# Mutating a nanobody against the RimM PRC barrel domain

The target is the PRC barrel domain of ribosome maturation factor RimM from Thiobacillus denitrificans.

Target sequence: ENEFYWSDLIGLTVMNREGVELGKVDSLMESGAHDLLVVKGRREHLIPFVAAFVGKVDLAGGTVEVDWGEDY

Starting nanobody, numbered sequentially along the chain: EVQLAESGGGLVEPGGSLRLSCAASGRTDSIDGMGWGRQAPGKQRELVATITIGNIKLYVDSVKGRFTISRDNAKNTVYLQMNSLKPEDTAVYYCNAKLLEGKHGSVRSWGQGTQVTVSS

Predicted starting complex, target first:
């Protein structure tokens, strides 16, 4: 349940820990420094895929929890 | 600073298996995840697999069912078990470590690489 493929993450609703919906996972991006979730909603968020920022991934519920601010 | 030491590469026949290892040393207390990328001749480096310290694993779709990433109980060593190897898996495999930098950032450190060649 904690193993995922890139395609599994596309389209999940991204919720931060304050209960704010940040958007949906549009894609994953490899940059030289990071594996990034590209999250598109009211604005775009590029969230590093690390334990500090990415928490529970709930495929059945269609969500991924992040520790990320709406105005980051 | 973090040093990464890869091992386990080699020459293997199609359908064979290899187990890559990567040990991190130095300032490892800020490591938040480790993983593997690979670069085939003439191609850009691609991420293959990553594992966070929370034990969340993420793989590129092309290795589905064939590769497994795991981590030692010591947390500073990561493995890549590669089964059912194909010639298109031929590449230099690079270990990486993701280190937290400040409250909102991270950086990634790469090892020197280990060659995997799948050929009959």
């Amino acid at each position: 349940e904690n193993e995922f493929y890139w395609s599994d993450l596309i389209g999940l609703t991204v919720m931060n820990r304050e209960g704010v919906e940040l958007g949906k996972v549009d894609s994953l991006m490899e940059s030289g420094a990071h594996d990034l979730l590209v999250v598109k909603g009211r604005r775009e968020h590029l969230i590093p895929f690390v334990a500090a920022f990415v928490g529970k991934v709930d495929l059945a519920g269609g969500t991924v929890e992040v520790d990320w601010g709406e105005d980051y | 600073e973090v040093q990464l030491a890869e091992s386990g590469g080699g020459l293997v026949e199609p359908g064979g298996s290899l187990r890559l290892s990567c040990a991190a040393s130095g300032r490892t207390d800020s490591i938040d995840g480790m993983g593997w990328g690979r670069q085939a001749p003439g191609k850009q480096r691609e991420l293959v697999a990553t594992i966070t310290i929370g034990n969340i694993k993420l793989y590129v779709d092309s290795v589905k069912g064939r590769f497994t990433i795991s981590r030692d109980n010591a947390k500073n060593t990561v493995y890549l078990q590669m089964n059912s190897l194909k010639p298109e898996d031929t590449a230099v495999y690079y270990c990486n470590a993701k280190l937290l930098e400040g409250k909102h950032g991270s950086v990634r450190s790469w090892g020197q690489g280990t060659q995997v060649t799948v050929s009959s």

Every structure and binding outcome here is a prediction drawn from a modeled interface, not a measurement.

## Step 1: K98L

Lys98, in the binder's CDR3, forms a salt bridge with target Asp35 and touches Val50. Carrying K98L, the nanobody is probably a weaker binder than the starting design.

Leucine meets target His34 and Val50 but cannot pair with Asp35, and the binder's Thr50 and Thr52 lose touch with target Phe49. These losses may outweigh the new packing. The starting sequence remains the working design.

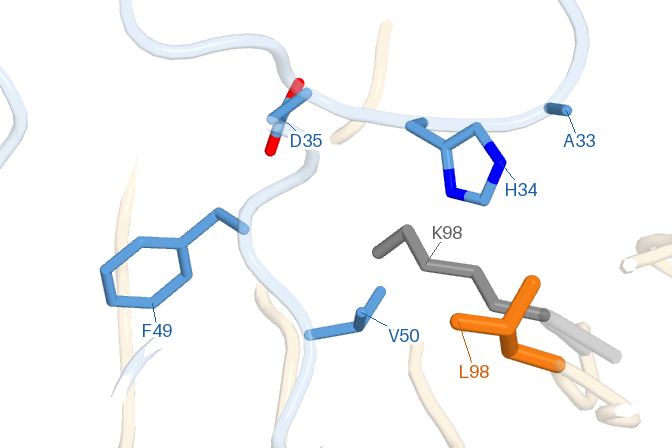
K98L near target His34, Asp35 and Val50, with the old side chain gray, the new one orange and target residues blue. Only one of the repeated predictions is pictured each time, with dashes for its possible hydrogen bonds; some don't hold up in repeat predictions, and the text doesn't count them.

## Step 2: S106V

Ser106 in CDR3 hydrogen-bonds to target His34 through both backbone and side chain. The calculations indicate that S106V favors complex formation, and it enters the working design.

Valine keeps the backbone bond and settles against target His34, Pro48 and Val50. Covering this largely nonpolar patch seems to be worth more than the hydroxyl's hydrogen bond.

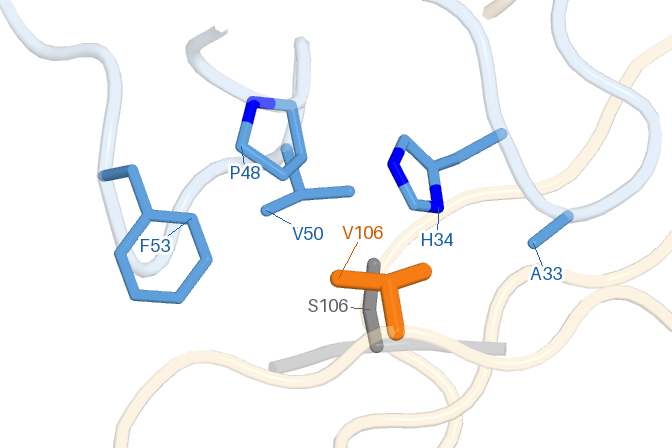
S106V beside target His34, Pro48 and Val50.

## Step 3: T50W

The binder's Thr50, in CDR2, rests against target Phe49. Applied to the working design, T50W is predicted to be detrimental to binding, so threonine stays.

Tryptophan still touches Phe49 and even hydrogen-bonds to its backbone. The contacts do not explain the loss, though such a large ring may be hard to accommodate.

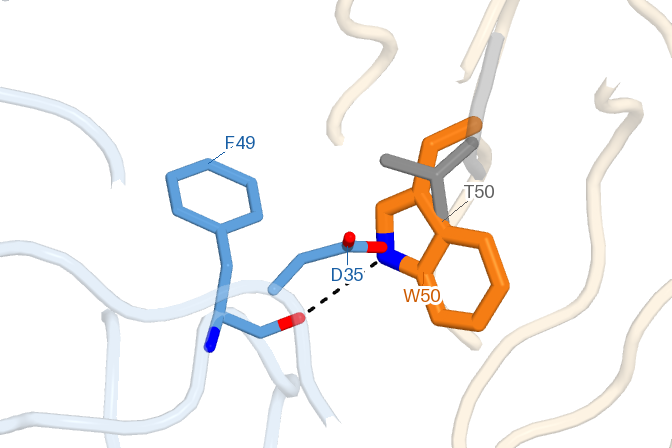
T50W with target Asp35 and Phe49.

## Step 4: L58R

Leu58 in CDR2 sits among target Phe4, Tyr5, Trp6, Leu9, Leu28 and Phe49. The predicted binding outlook for L58R is strongly negative, and the mutation is dropped.

The variant cannot be placed reliably on the target. A likely cause is the cost of burying a long, charged side chain in an aromatic and aliphatic pocket.

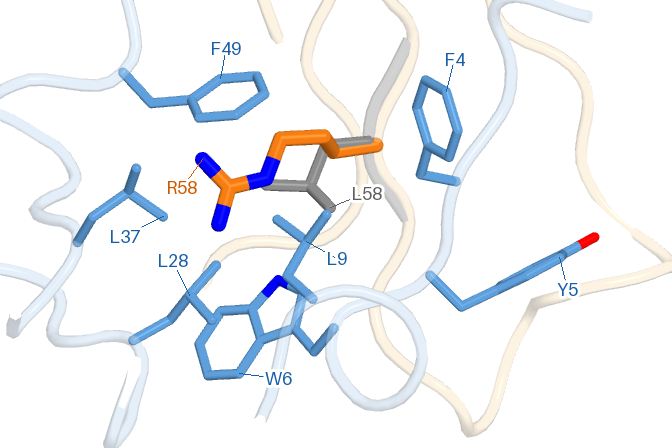
L58R laid onto the earlier design's pose, among target Phe4, Trp6, Leu9 and Phe49.

## Step 5: T50Y

This mutation puts tyrosine in place of the binder's Thr50, which leans on target Phe49. With T50Y, the nanobody is expected to bind more weakly than the working design, which stands.

The ring only grazes target Phe49 and Val50. Binder Lys98 gains a hydrogen bond to the Phe49 backbone, but binder Thr52 loses its contact with Val50. Taken with T50W, this suggests that large aromatics fit poorly here.

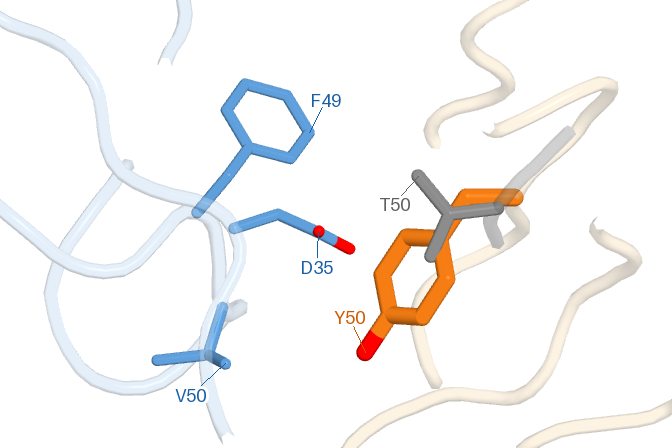
T50Y near target Asp35, Phe49 and Val50.

## Step 6: R108D

Arg108 in CDR3 lies against target Ala33 and His34, bonds to the His34 backbone and forms a salt bridge with Asp35. In the calculations, R108D favors complex formation, so it is carried forward.

Aspartate touches target Gly32 and Ala33 and hydrogen-bonds to His34 and the Ala33 backbone. The binder's Leu47 and Asn96 also reach Ala33, although its Lys98 loses the salt bridge to Asp35. A shorter side chain, or simply the removal of arginine, may let this target loop sit more comfortably.

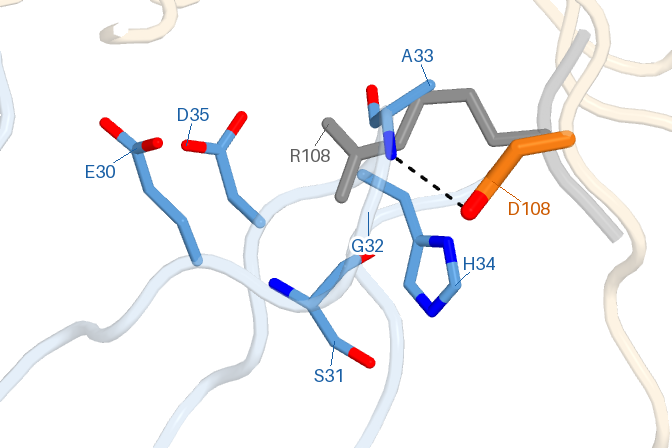
R108D along the target segment from Glu30 to Asp35.

## Step 7: I56L

Ile56 in CDR2 contacts target Phe4 and Phe49. I56L is predicted to be neutral for binding, and the working design is unchanged.

Leucine keeps Phe49 and trades Phe4 for target Asn2 and Val54, while binder Trp110 loses target Gly32. The two isomers appear to offer equivalent packing.

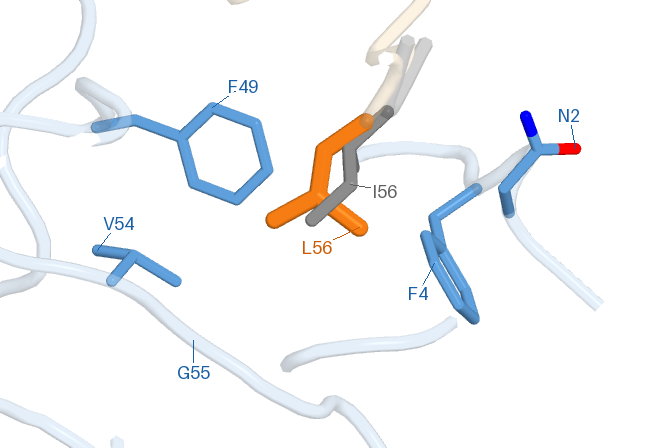
I56L among target Asn2, Phe4, Phe49 and Val54.

## Step 8: Y59R

Tyr59 in CDR2 lays its ring against target Glu3 and Tyr5, while its backbone pairs with those of Phe4 and Trp6. The modeled outlook for Y59R is likely negative, so tyrosine is kept.

Arginine preserves the backbone bonds and adds a salt bridge to Glu3 and a hydrogen bond to Tyr5. Elsewhere, the Lys98 salt bridge returns, but the binder's Leu47, Leu58 and Asn96 each lose a contact. The new polar interactions may not repay the cost of shedding water and giving up aromatic packing.

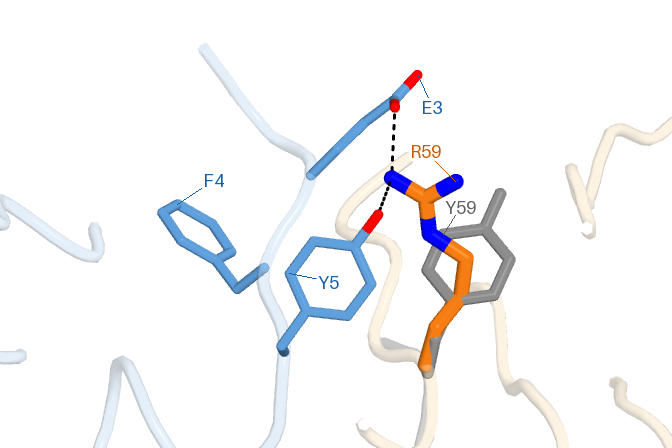
Y59R beside target Glu3, Phe4 and Tyr5.

## Step 9: D108G

The binder's Asp108 touches target Gly32 and Ala33, with hydrogen bonds to Ala33 and His34. Carrying D108G, the nanobody is predicted to bind about as well as the working design, which retains aspartate.

Glycine hardly reaches Ala33, while binder Val106 picks up target Phe53. Since the side chain seems dispensable, the gain from R108D probably owes more to removing arginine than to aspartate's own bonds.

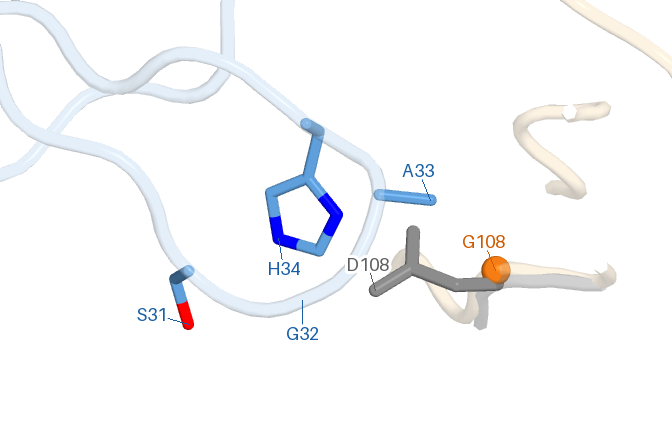
D108G near target Gly32, Ala33 and His34.

## Step 10: L58V

The binder's Leu58 now contacts target Phe4, Tyr5, Trp6, Leu9, Asp35 and Phe49. The calculations indicate that L58V disfavors complex formation, and it is set aside.

Valine holds on to Tyr5, Trp6 and Phe49 but misses the rest, and binder Leu47 loses target Glu30 and His34. Being hydrophobic is apparently not enough: the side chain also needs the length to fill the pocket.

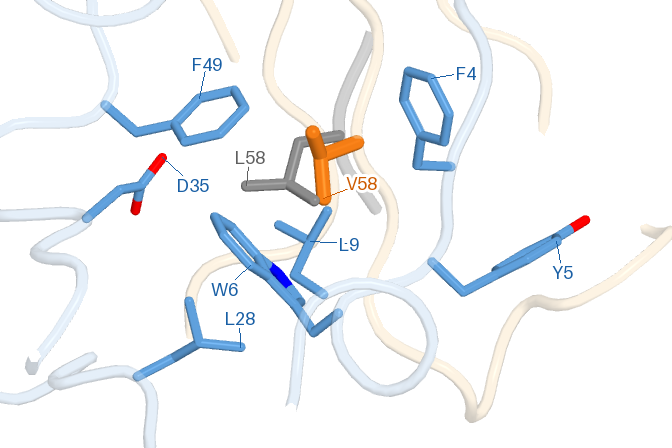
L58V among target Phe4, Tyr5, Trp6, Leu9 and Phe49.

## Step 11: D108W

Here tryptophan replaces the binder's Asp108, next to target Gly32, Ala33 and His34. Applied to this binder, D108W is predicted to be neutral, and it is not adopted.

The indole spreads over target His34, Leu36 and Pro48 and hydrogen-bonds to Asp35, while other contacts come and go. With glycine, aspartate and tryptophan all comparable, side-chain size seems to matter little here.

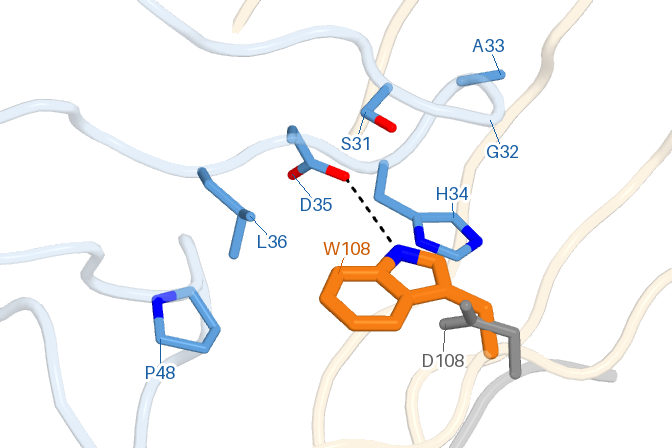
D108W with target His34, Asp35, Leu36 and Pro48.

## Step 12: T52L

Thr52 in CDR2 lies along target Phe49, Val50 and Ala51. The computed binding outlook for T52L is likely neutral, so threonine remains.

Leucine touches the same residues. Its extra nonpolar bulk finds no new partner, which may be why little changes.

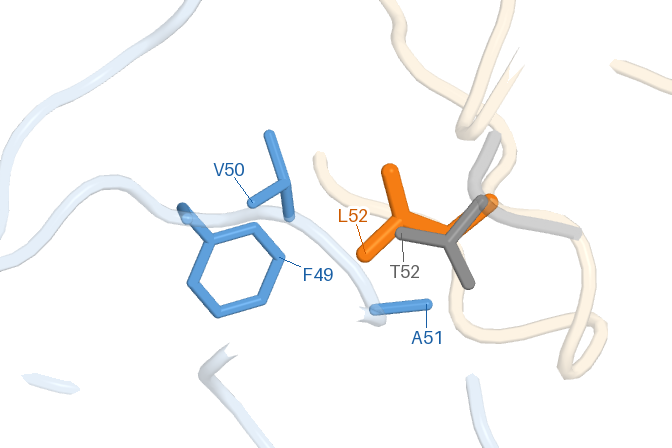
T52L alongside target Phe49, Val50 and Ala51.

## Step 13: G33S, G54N, N55H and I56L

Gly33 in CDR1 has no consistent target contact. In CDR2, Gly54 brushes target Ala51, Asn55 brushes target Asn2, and Ile56 meets target Phe4 and Phe49. With all four mutations, the nanobody is predicted to be a stronger binder, and it becomes the working design.

Ser33 hydrogen-bonds to the backbone of target Phe49, and Leu56 adds target Asn2, while Asn54 and His55 remain marginal. The new bond is a plausible contributor, particularly as I56L alone is predicted to be neutral, but no single mutation can be credited.

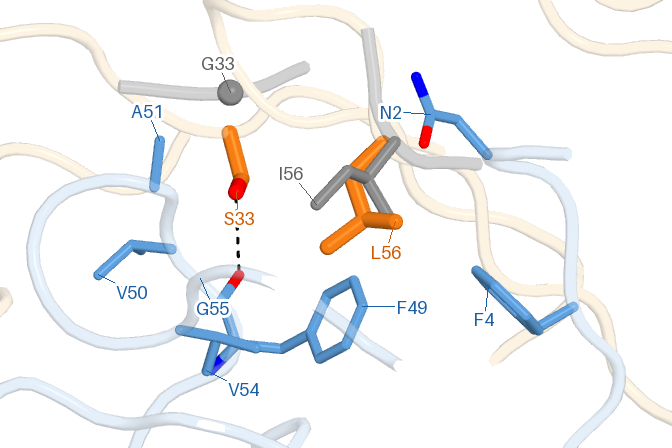
I56L and G33S with target Asn2, Phe4, Phe49 and Val50.

## Step 14: L58D, Y59G, K98D and V106T

On the binder, Leu58 fills the pocket around target Trp6, Tyr59 flanks target Glu3 and Tyr5, Lys98 pairs with target Asp35, and Val106 covers target Pro48, Val50 and Phe53. The calculations indicate that this combination heavily disfavors complex formation, and it is discarded.

No dependable bound arrangement emerges. Burying a charge at 58, placing an acid near Asp35 and removing nonpolar surface could all contribute, but their effects cannot be separated.

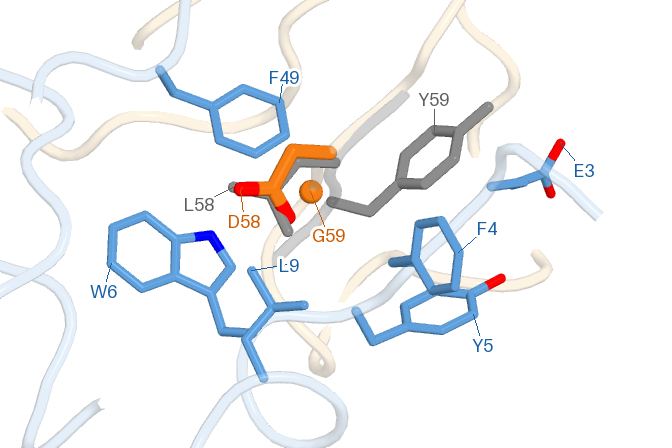
L58D and Y59G laid onto the earlier design's pose, near target Glu3, Tyr5, Trp6 and Phe49.

## Step 15: K98L

As in step 1, the binder's Lys98 forms a salt bridge with target Asp35 and touches Val50. Applied to the present working design, K98L is predicted to be beneficial for binding, and it is kept.

Leucine contacts target Ala33 as well as His34 and Val50, and this time the binder's Thr50 and Thr52 stay on target Phe49. Binder Asn96 also regains Ala33. The mutations accepted in between probably create a setting where packing outweighs the salt bridge, though which of them matters is unresolved.

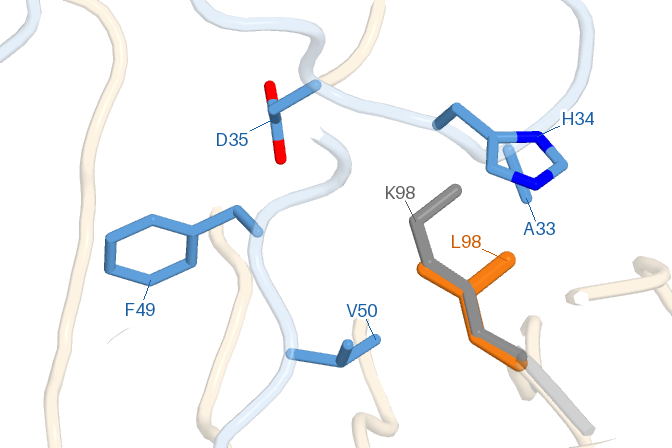
K98L among target Ala33, His34, Asp35 and Val50.

## Step 16: D32L, L58F, Y59V and V107D

Asp32 in CDR1 hydrogen-bonds to the backbone of target Ala51 and Ala52. The binder's Leu58 occupies the hydrophobic pocket, its Tyr59 lies against target Glu3 and Tyr5, and its Val107 skims target His34. The predicted outlook for these mutations together is strongly negative, so none is retained.

Modeling finds no convincing placement for the variant. Leucine cannot reproduce the side-chain bonds of Asp32, and phenylalanine may crowd the pocket, but neither effect is isolated.

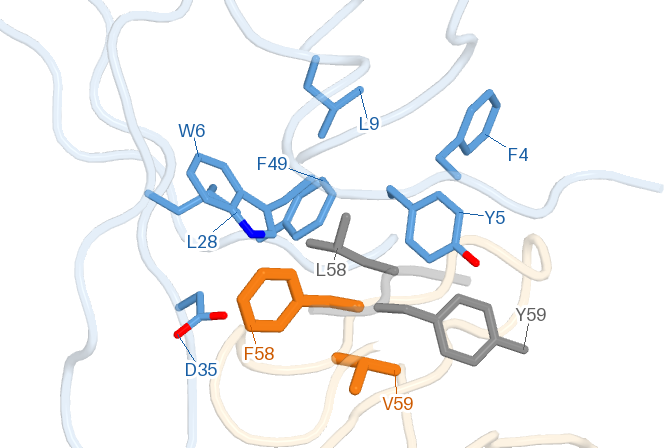
L58F and Y59V with target Phe4, Tyr5, Trp6 and Phe49.

## Step 17: S33W

The binder's Ser33 hydrogen-bonds to the backbone of target Phe49. Carrying S33W, the nanobody is expected to be a far weaker binder than the working design, so serine stays.

Tryptophan gives up that bond and contacts target Ala33, His34 and Val50. Binder Leu47 and Thr50 lose target Asp35, and binder Thr52 loses Phe49. The ring likely wedges into a tight space at its neighbors' expense.

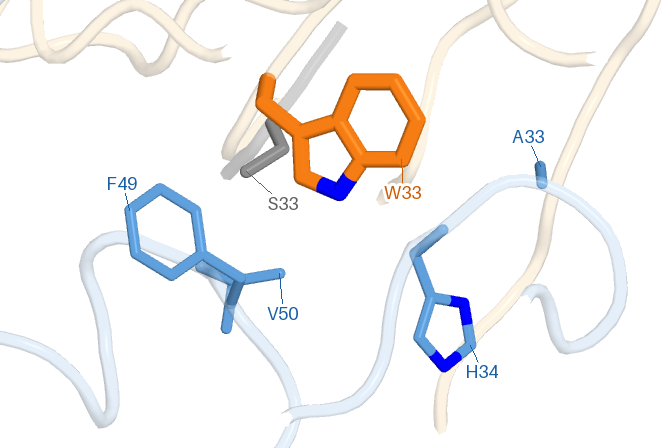
S33W near target Ala33, His34, Phe49 and Val50.

## Step 18: D32L, Y59G, V106F and D108A

In the binder, Asp32 bonds to target Ala51 and Ala52, Tyr59 rests on target Glu3 and Tyr5, Val106 meets target His34, Pro48 and Phe53, and Asp108 bonds to target Ala33. By calculation, these mutations strongly disfavor complex formation, and the working design stands.

Leu32 makes no lasting contact, Gly59 keeps only its backbone bonds, and Ala108 scarcely meets the target, while Phe106 still covers the nonpolar patch. Since glycine is tolerated at 108, the losses at 32 and 59 are likelier causes, although bulk at 106 cannot be excluded.

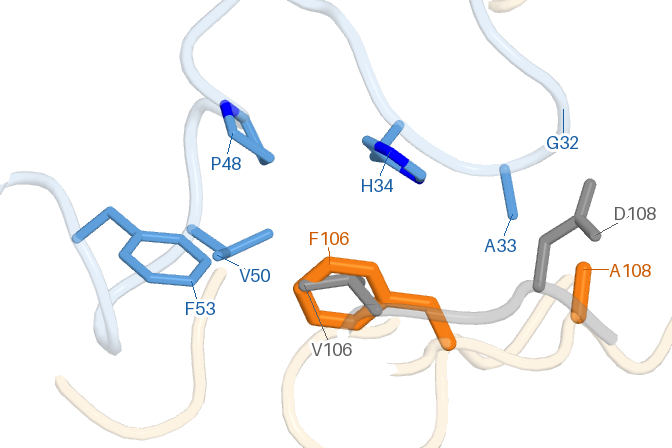
V106F and D108A with target Ala33, His34, Pro48 and Phe53.

## The resulting design

The best design is the one from step 15, carrying G33S, G54N, N55H, I56L, K98L, S106V and R108D. It is predicted to bind far better than the starting nanobody, with a confidently modeled interface.

Final sequence: EVQLAESGGGLVEPGGSLRLSCAASGRTDSIDSMGWGRQAPGKQRELVATITINHLKLYVDSVKGRFTISRDNAKNTVYLQMNSLKPEDTAVYYCNALLLEGKHGVVDSWGQGTQVTVSS

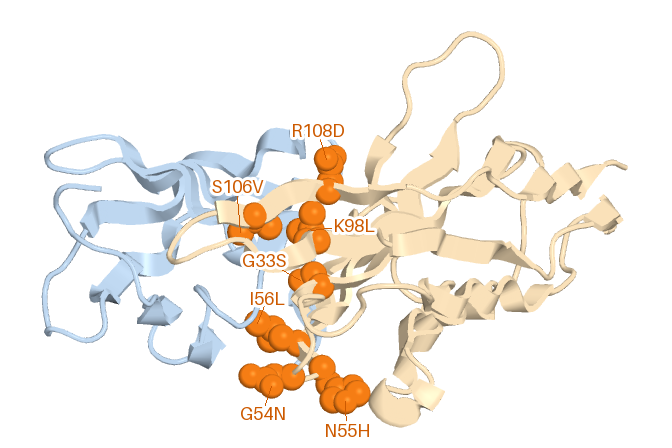
The whole final complex, with the target pale blue, the binder pale orange and side chains that differ from the start as orange spheres.

## What this target wants from a binder

The predictions favor a CDR2 that pairs its backbone, through Lys57 and Tyr59, with the target stretch from Asn2 to Trp6. Between those binder residues, Leu58 fills the hydrophobic pocket, where valine does worse and arginine far worse. Tyrosine is preferred to arginine at 59, despite arginine's extra polar contacts.

Near target Phe49, the models favor small hydroxyl-bearing residues, Ser33 and Thr50, over bulky aromatics. Binder Asp32 looks worth keeping for its bonds to the target backbone, although it is never mutated alone. Binder positions 52 and 56 both accept leucine.

In CDR3, the predictions favor valine at 106 against the patch around target Pro48, and aspartate, glycine or tryptophan over arginine at 108. Leucine at 98 is predicted to help only in the later background, so that position should be judged together with its surroundings. The main things to avoid are charge or reduced reach at 58, large rings at 33 and 50, and assuming that a salt bridge must improve binding.